The target is a bacterial polymerase beta nucleotidyltransferase domain-containing protein.

Target sequence: MPFGLSETTVRTIHTIFQQHPAIDQVIIYGSRAKGNYKQGSDIDLTLIGDALTHDDLLQIMHEINESSIPYLVDLSIFHDISDPAVREHIQRRGCVFYQKIT

Starting nanobody, numbered sequentially along its chain: EVQLLESGGGEVQPGGSLRLSCAASGFSVRTYPMSWYRQAPGKQREWVSIIHVLGFTDYAESVKGRFTISRDNAKNTLYLQMSSLRAEDTAVYYCARGREGTSYVENPEDYAYWGQGTLVTVKP

Predicted structure:
Amino acid sequence: MPFGLSETTVRTIHTIFQQHPAIDQVIIYGSRAKGNYKQGSDIDLTLIGDALTHDDLLQIMHEINESSIPYLVDLSIFHDISDPAVREHIQRRGCVFYQKIT
Amino acid sequence: EVQLLESGGGEVQPGGSLRLSCAASGFSVRTYPMSWYRQAPGKQREWVSIIHVLGFTDYAESVKGRFTISRDNAKNTLYLQMSSLRAEDTAVYYCARGREGTSYVENPEDYAYWGQGTLVTVKP
Repeated sequence: MPFGLSETTVRTIHTIFQQHPAIDQVIIYGSRAKGNYKQGSDIDLTLIGDALTHDDLLQIMHEINESSIPYLVDLSIFHDISDPAVREHIQRRGCVFYQKIT
Repeated sequence: EVQLLESGGGEVQPGGSLRLSCAASGFSVRTYPMSWYRQAPGKQREWVSIIHVLGFTDYAESVKGRFTISRDNAKNTLYLQMSSLRAEDTAVYYCARGREGTSYVENPEDYAYWGQGTLVTVKP
């Protein structure tokens, strides 16, 4: 499986994202996108969508935390990220994790 | 089935311009990192430019300021706009798509699919 994640884990997270139509894409980055993750590595995700708000982020984080996923998920909204190094890393090294079906 | 078909090559005078196209099928150009490479006679294949999944672009130092990579998601096509062409730009130009499950496309081996190439000749 890409990113070292089981199909069940990916489906669980995708199901949550599908409930939030403001999400256009979700980008995975960090060690799981690089392929140098450890078994317990965090899942680093950033949300893409012009209409996303901080309230959306908090609700999505809550839904993920209430799920049975055995990983820590680091979640952000891409257009709110201010650190140029983080933005550049995501832009150069990020992979599509979820794409809204249109 | 994934296919990439380059077009737009030809002969041009120094200082001239060309636009190369890479028509993609079997996948969406917005979901993978895509690059242009070139290979001059007797030389190794050389990276030219990349467009990343979020649209961020990078260029080899030798073409920076003269070449522009872009894509049209509706036409599912990658472009390379070349200007201020020089004799050393003469080469067969290839488009390439990255592998699934990674954005780390540092070497030609990191690309899963390649086009057949289009020849650009800059006359002396």

Every structure and every effect on binding described here is a computed prediction, not a measurement.

The first design changes the binder's Ser103 to Trp, in CDR3. The serine lies against the target's Arg93 and hydrogen bonds to its backbone. The calculation strongly disfavors this design relative to its parent, the starting nanobody. No reliable binding pose emerges, perhaps because an indole cannot fit where a small side chain sat so close to the target's main chain.

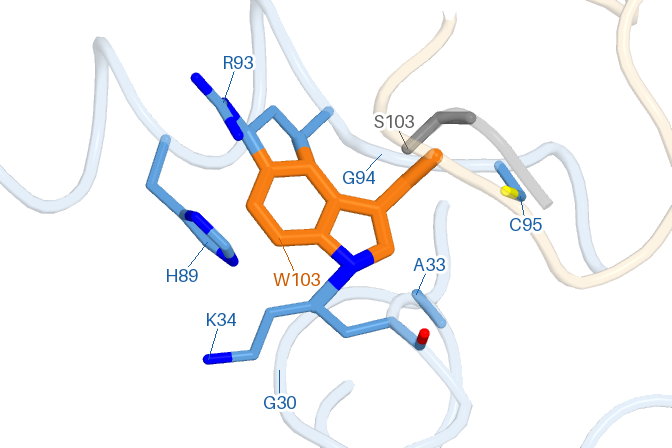
Ser103 to Trp near target Ala33, His89 and Arg93, with the old side chain in gray, the new one in orange and target residues in blue. Here and below, any dashes link polar atoms that lie close in one sampled model; the text follows the consensus of the predictions, so the two can differ.

In the same loop, Gly101 to Lys replaces a residue that only grazes target Pro2, Phe3, Ala33 and Cys95. The design is disfavored, and the nanobody cannot be placed with confidence. Such light contacts explain little, though the loop may need glycine's flexibility or lack room for a long, charged side chain.

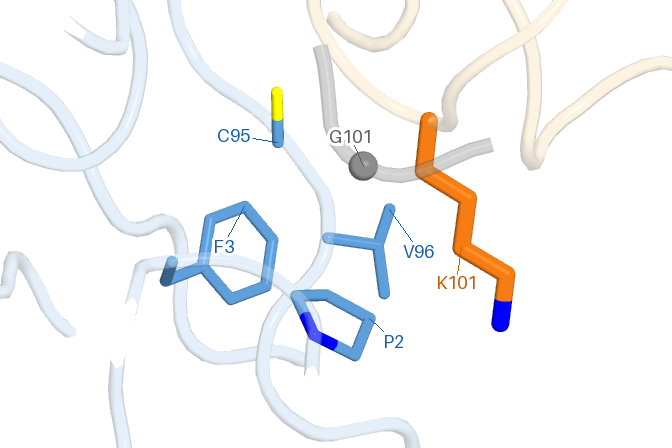
Gly101 to Lys, overlaid on the parent's pose, with target Pro2, Phe3, Cys95 and Val96.

Over in CDR2, Val53 to Phe enlarges a side chain that rests on Val96, in a strand of the target. This is strongly disfavored by the calculation, which finds no convincing complex. Both residues are hydrophobic, so the likely difficulty is the size and shape of the ring.

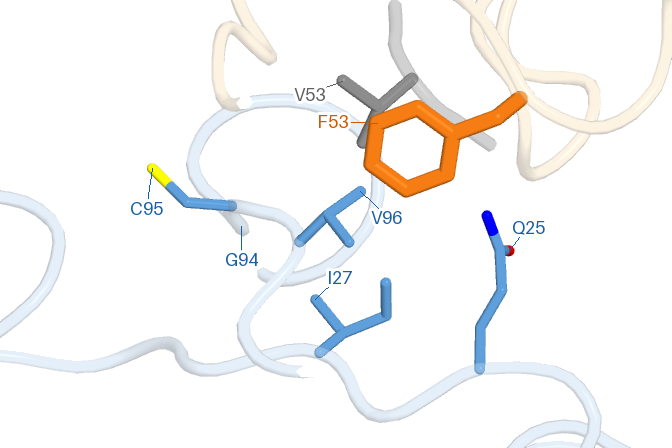
Val53 to Phe, with target Gln25, Ile27 and Val96.

Val53 to Trp puts a different aromatic group at the same contact with target Val96. It too is strongly disfavored, and the pose is again uncertain. Taken together, the two designs suggest a space that accommodates valine but little more.

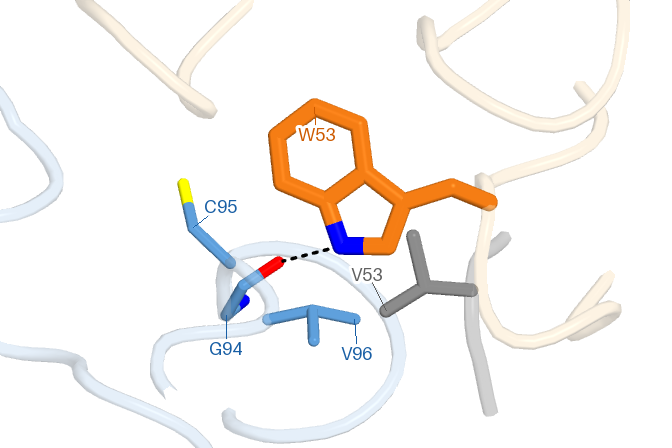
Val53 to Trp beside target Gly94, Cys95 and Val96.

Tyr104 to Trp exchanges one aromatic residue for another in CDR3, where the tyrosine leans on target Arg93. The calculation is essentially indifferent, and the parent keeps its tyrosine. The tryptophan maintains the Arg93 contact and also reaches target Lys34, so there appears to be room for a larger ring but little to gain from it.

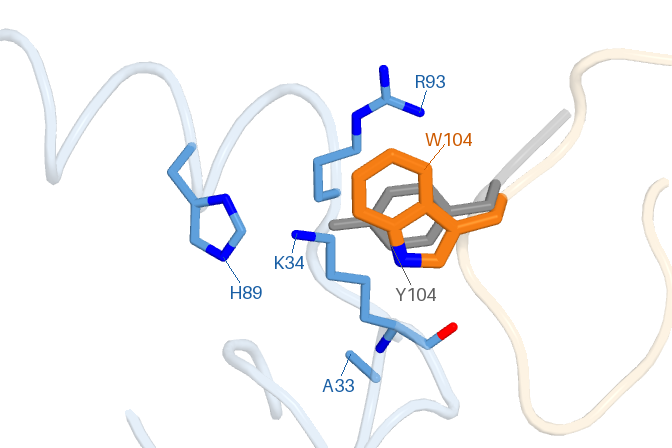
Tyr104 to Trp, with target Ala33, Lys34, His89 and Arg93.

Phe56 to Gly removes a CDR2 side chain that lies across Gln91 and Arg92 in a target helix. The design is strongly disfavored and yields no dependable pose. Glycine probably leaves the aliphatic parts of those target residues uncovered, and it may also loosen the loop.

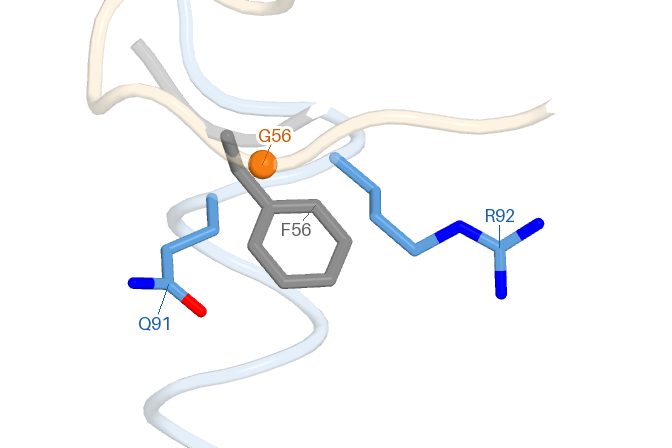
Phe56 to Gly next to target Gln91 and Arg92.

Back in CDR3, Ser103 to Arg puts a long, positive side chain in place of the serine that hydrogen bonds to the backbone of target Arg93. The calculation strongly disfavors it and settles on no clear binding mode. Crowding is a plausible cause, possibly compounded by repulsion from the target's Lys34 and Arg93.

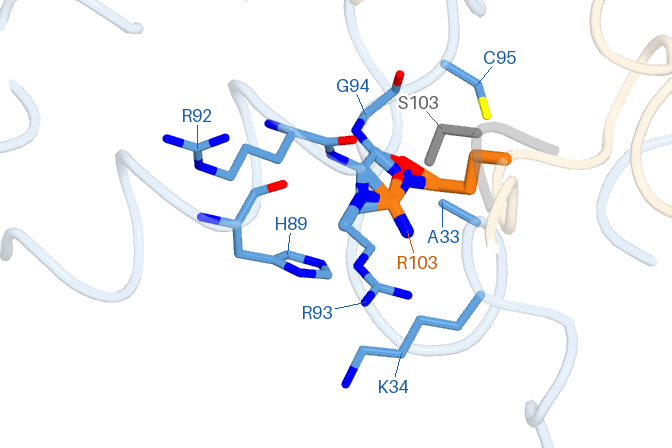
Ser103 to Arg among target Ala33, Lys34, Arg92 and Arg93.

Ser103 to Gly takes away that side chain altogether, hydroxyl included, from its place against target Arg93. This design is strongly favored by the calculation and becomes the parent. Gly103 makes a main-chain hydrogen bond to the backbone of target Ala33, while the binder's Arg30 loses its hydrogen bond to target Gln99. Glycine presumably lets the loop settle closer to the target, or adopt a conformation that is awkward for other residues.

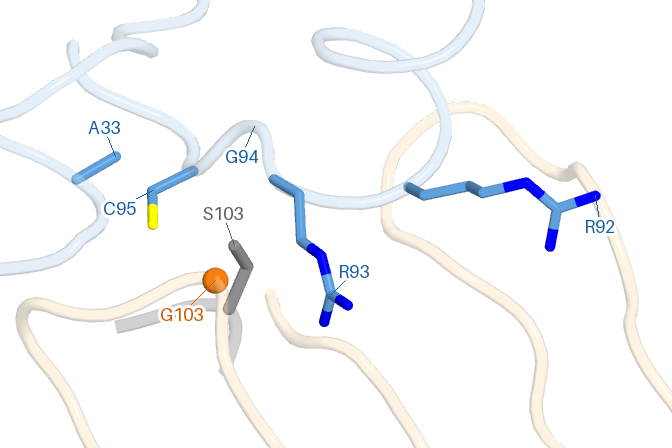
Ser103 to Gly, with target Ala33, Arg93 and Gly94.

On that background, Glu106 to Asp shortens the CDR3 acid that forms a salt bridge with target Arg93. The calculation favors the substitution, and it is carried forward with Gly103. The salt bridge persists, although the hydrogen bond between Gly103 and target Ala33 disappears. Aspartate may hold the same charge pair with less side-chain motion to give up, but the contacts alone do not explain the gain.

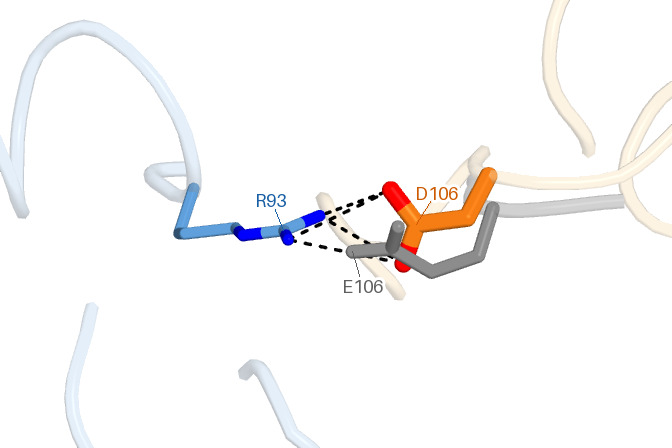
Glu106 to Asp beside target Arg93.

In CDR1, Thr31 to Val swaps a hydroxyl for a methyl group on a residue touching target Gln99. The design comes out about level with the parent and is not kept. Valine contacts target Val96 instead, which looks like an even trade between side chains of similar shape.

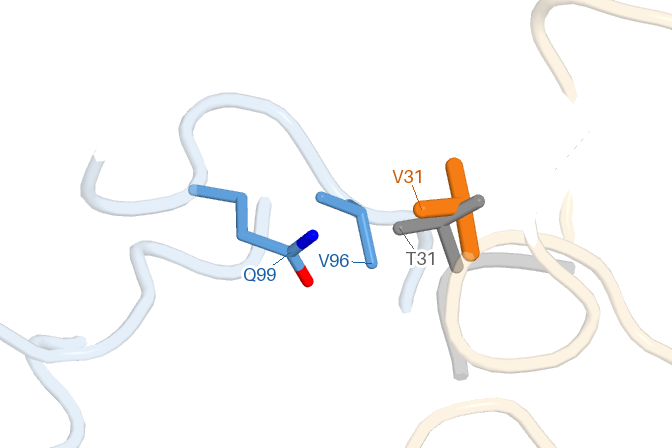
Thr31 to Val, with target Val96 and Gln99.

Gly103 to Arg adds a side chain where the parent's glycine just brushes target Ala33 and the stretch from Arg92 to Cys95. It is strongly disfavored, with no trustworthy pose. The faintness of glycine's contacts apparently does not mean there is space to fill.

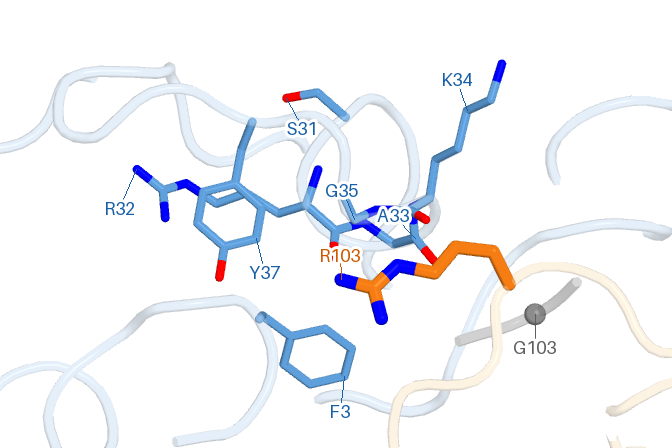
Gly103 to Arg, overlaid on the parent's pose, with target Arg32, Ala33, Lys34 and Tyr37.

Val105 to Leu lengthens a CDR3 residue in only glancing contact with target Arg93. The calculation shows no real preference, so valine stays. Leucine is just as marginal a contact, and although the backbone hydrogen bond between Gly103 and target Ala33 returns, it brings no evident benefit. This side chain probably sits at the edge of the interface.

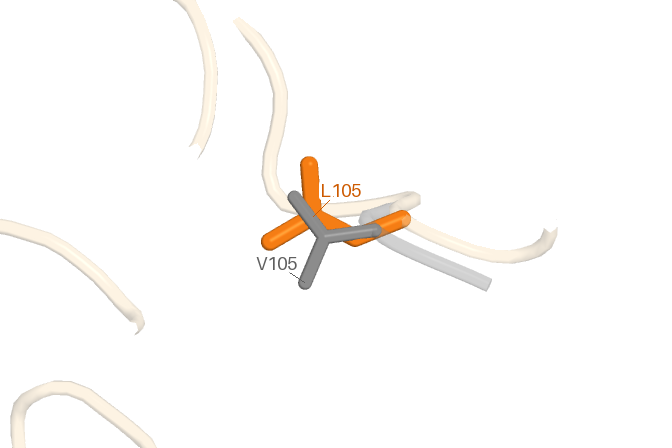
Val105 to Leu, with no target residue near enough to be drawn.

Gly103 to Phe introduces an uncharged ring where the glycine skims target Ala33 and Arg92 through Cys95. The calculation strongly disfavors the design and cannot dock it convincingly. Since neutral and charged side chains both fare badly here, bulk or lost backbone freedom is a better explanation than charge alone.

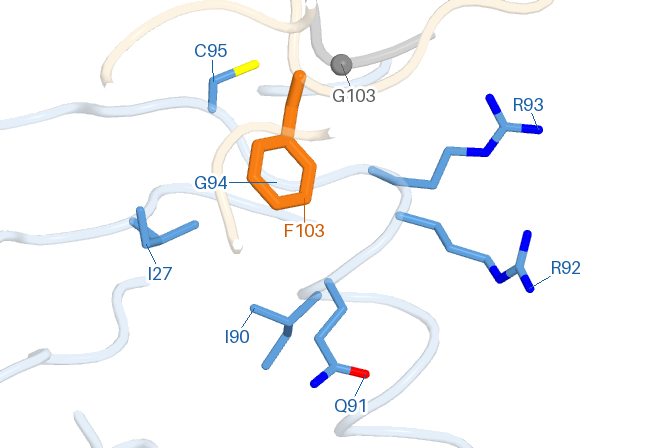
Gly103 to Phe, overlaid on the parent's pose, with target Ile27 and Ile90 through Cys95.

His52 to Gln alters a CDR2 residue that sits against target Gln91 and Arg92 and hydrogen bonds to the Arg92 backbone. This design is disfavored. Glutamine preserves both the hydrogen bond and the contact with Arg92, but not the contact with Gln91. The binder also loses the salt bridge from Asp58 to target Arg92 and the hydrogen bond from Thr102 to the backbone of target Ala33, so the rigid imidazole may help organize the surrounding interface.

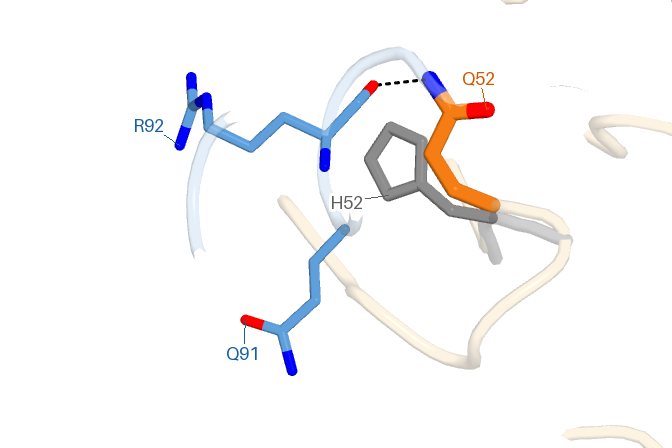
His52 to Gln, with target Gln91 and Arg92.

Asp106 to Gly deletes the carboxylate paired with target Arg93. The result is strongly disfavored by the calculation. Glycine makes no lasting contact with the target, and the binder's Tyr104 loses the contacts it has in the parent with target Ala33 and Lys34. The salt bridge seems to anchor this part of CDR3, a job that either acid can do.

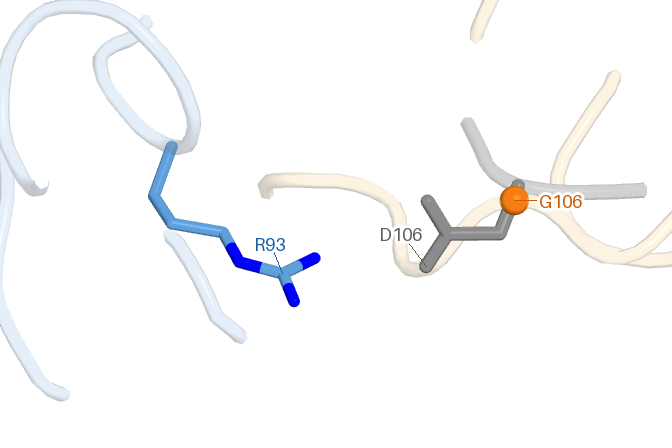
Asp106 to Gly next to target Arg93.

Thr31 to Pro places a constrained ring at the CDR1 position that meets target Gln99. The calculation disfavors it. Proline shifts to target Val96, as valine did, but now the binder's Val53 loses its own contact with Val96, and Thr102 loses its hydrogen bond to target Ala33. Proline's restricted backbone may change how the loops sit on the target.

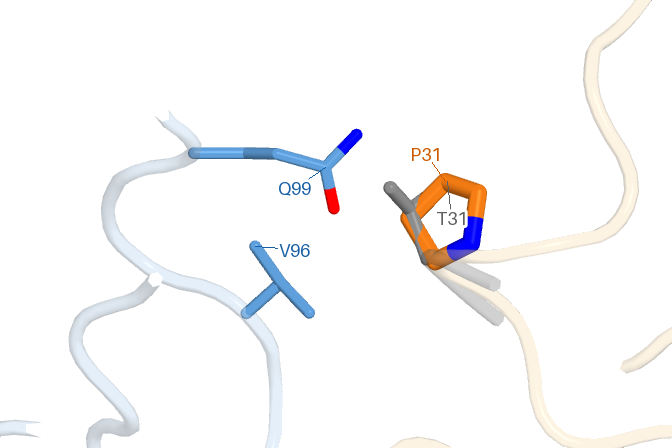
Thr31 to Pro near target Val96 and Gln99.

Asp58 to Leu replaces the CDR2 salt-bridge partner of target Arg92 with a hydrophobic residue of roughly similar shape. The design is strongly disfavored, and its placement on the target becomes uncertain. The likely cost is leaving the arginine's positive charge without its partner.

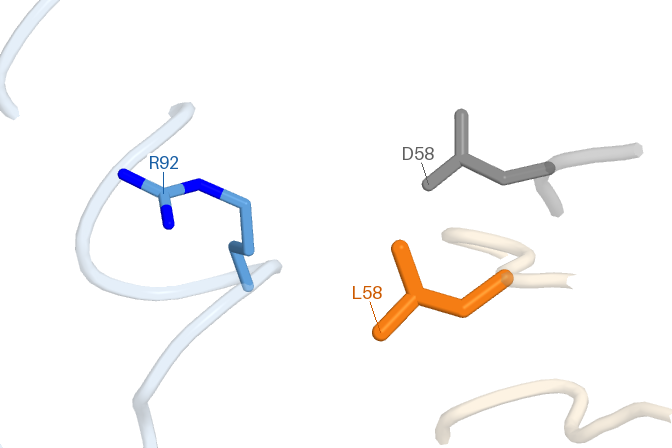
Asp58 to Leu beside target Arg92.

Phe56 to Val trims the ring lying over target Gln91 and Arg92 to a small, branched side chain. This is favored by the calculation, and the design becomes the new parent. Valine still touches both target residues. Set beside the glycine result, this suggests that the position needs some nonpolar surface, and that a compact group fits the helix more comfortably than a ring.

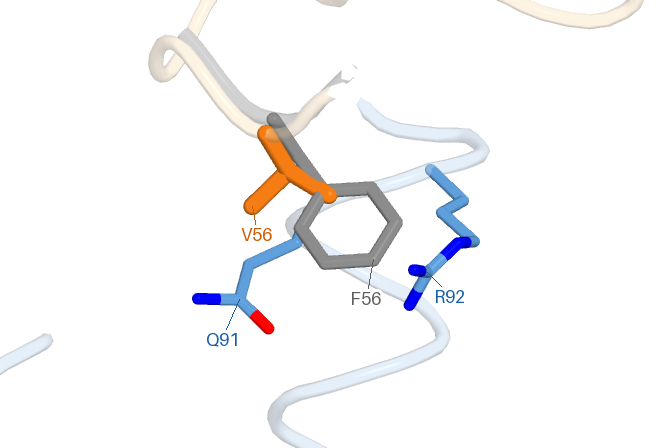
Phe56 to Val, with target Gln91 and Arg92.

Val53 to Ser makes the residue resting on target Val96 smaller and polar. The calculation strongly disfavors it. Serine only just reaches target Gly94 and Val96, and a contact gained between the binder's Leu54 and target Ile90 does not compensate. With the aromatic substitutions also disfavored, the site appears to need both valine's size and its hydrophobicity.

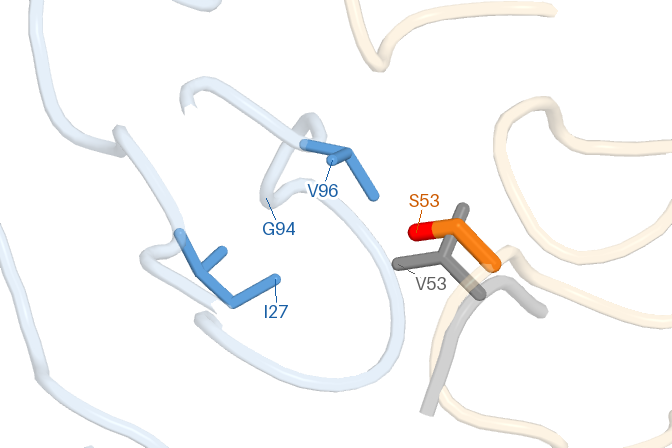
Val53 to Ser near target Ile27, Gly94 and Val96.

The best design of the series combines Ser103 to Gly, Glu106 to Asp and Phe56 to Val. It is strongly favored over the starting nanobody, and its interface is predicted with confidence.

Final sequence: EVQLLESGGGEVQPGGSLRLSCAASGFSVRTYPMSWYRQAPGKQREWVSIIHVLGVTDYAESVKGRFTISRDNAKNTLYLQMSSLRAEDTAVYYCARGREGTGYVDNPEDYAYWGQGTLVTVKP

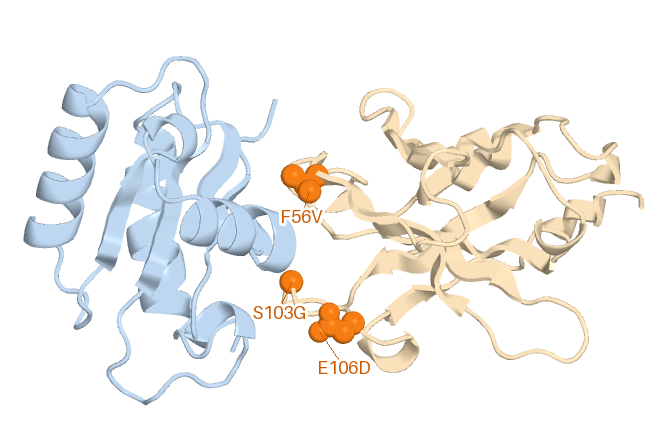
The final complex, with the target in pale blue, the binder in pale orange and the substituted positions 56, 103 and 106 as orange spheres.

The predictions favor a binder that meets the target's neighboring helical arginines with acids: Asp58 for Arg92, and position 106 for Arg93, where aspartate is preferred to glutamate. His52 supports this arrangement by hydrogen bonding to the backbone of target Arg92. Beside it, the target is best matched by modest aliphatic side chains in CDR2, with Val53 on target Val96 and Val56 on target Gln91 and Arg92. In CDR3, glycine is the best residue tried at 103, and either tyrosine or tryptophan serves at 104, against target Lys34 and Arg93.

Other binder residues contribute to the modelled interface but are never varied, so their preferences remain open. Leu54 nestles among target Ile27, Ile48, Phe78 and Gln91, Arg30 forms a salt bridge with target Asp24, and Thr102 hydrogen bonds to the backbone of target Ala33.

Conservative substitutions at binder positions 31 and 105 make little difference. What the predictions advise against is removing either arginine's acidic partner, putting large side chains at 101 or 103, making 53 aromatic or polar, stripping the side chain from 56, or introducing glutamine at 52 or proline at 31.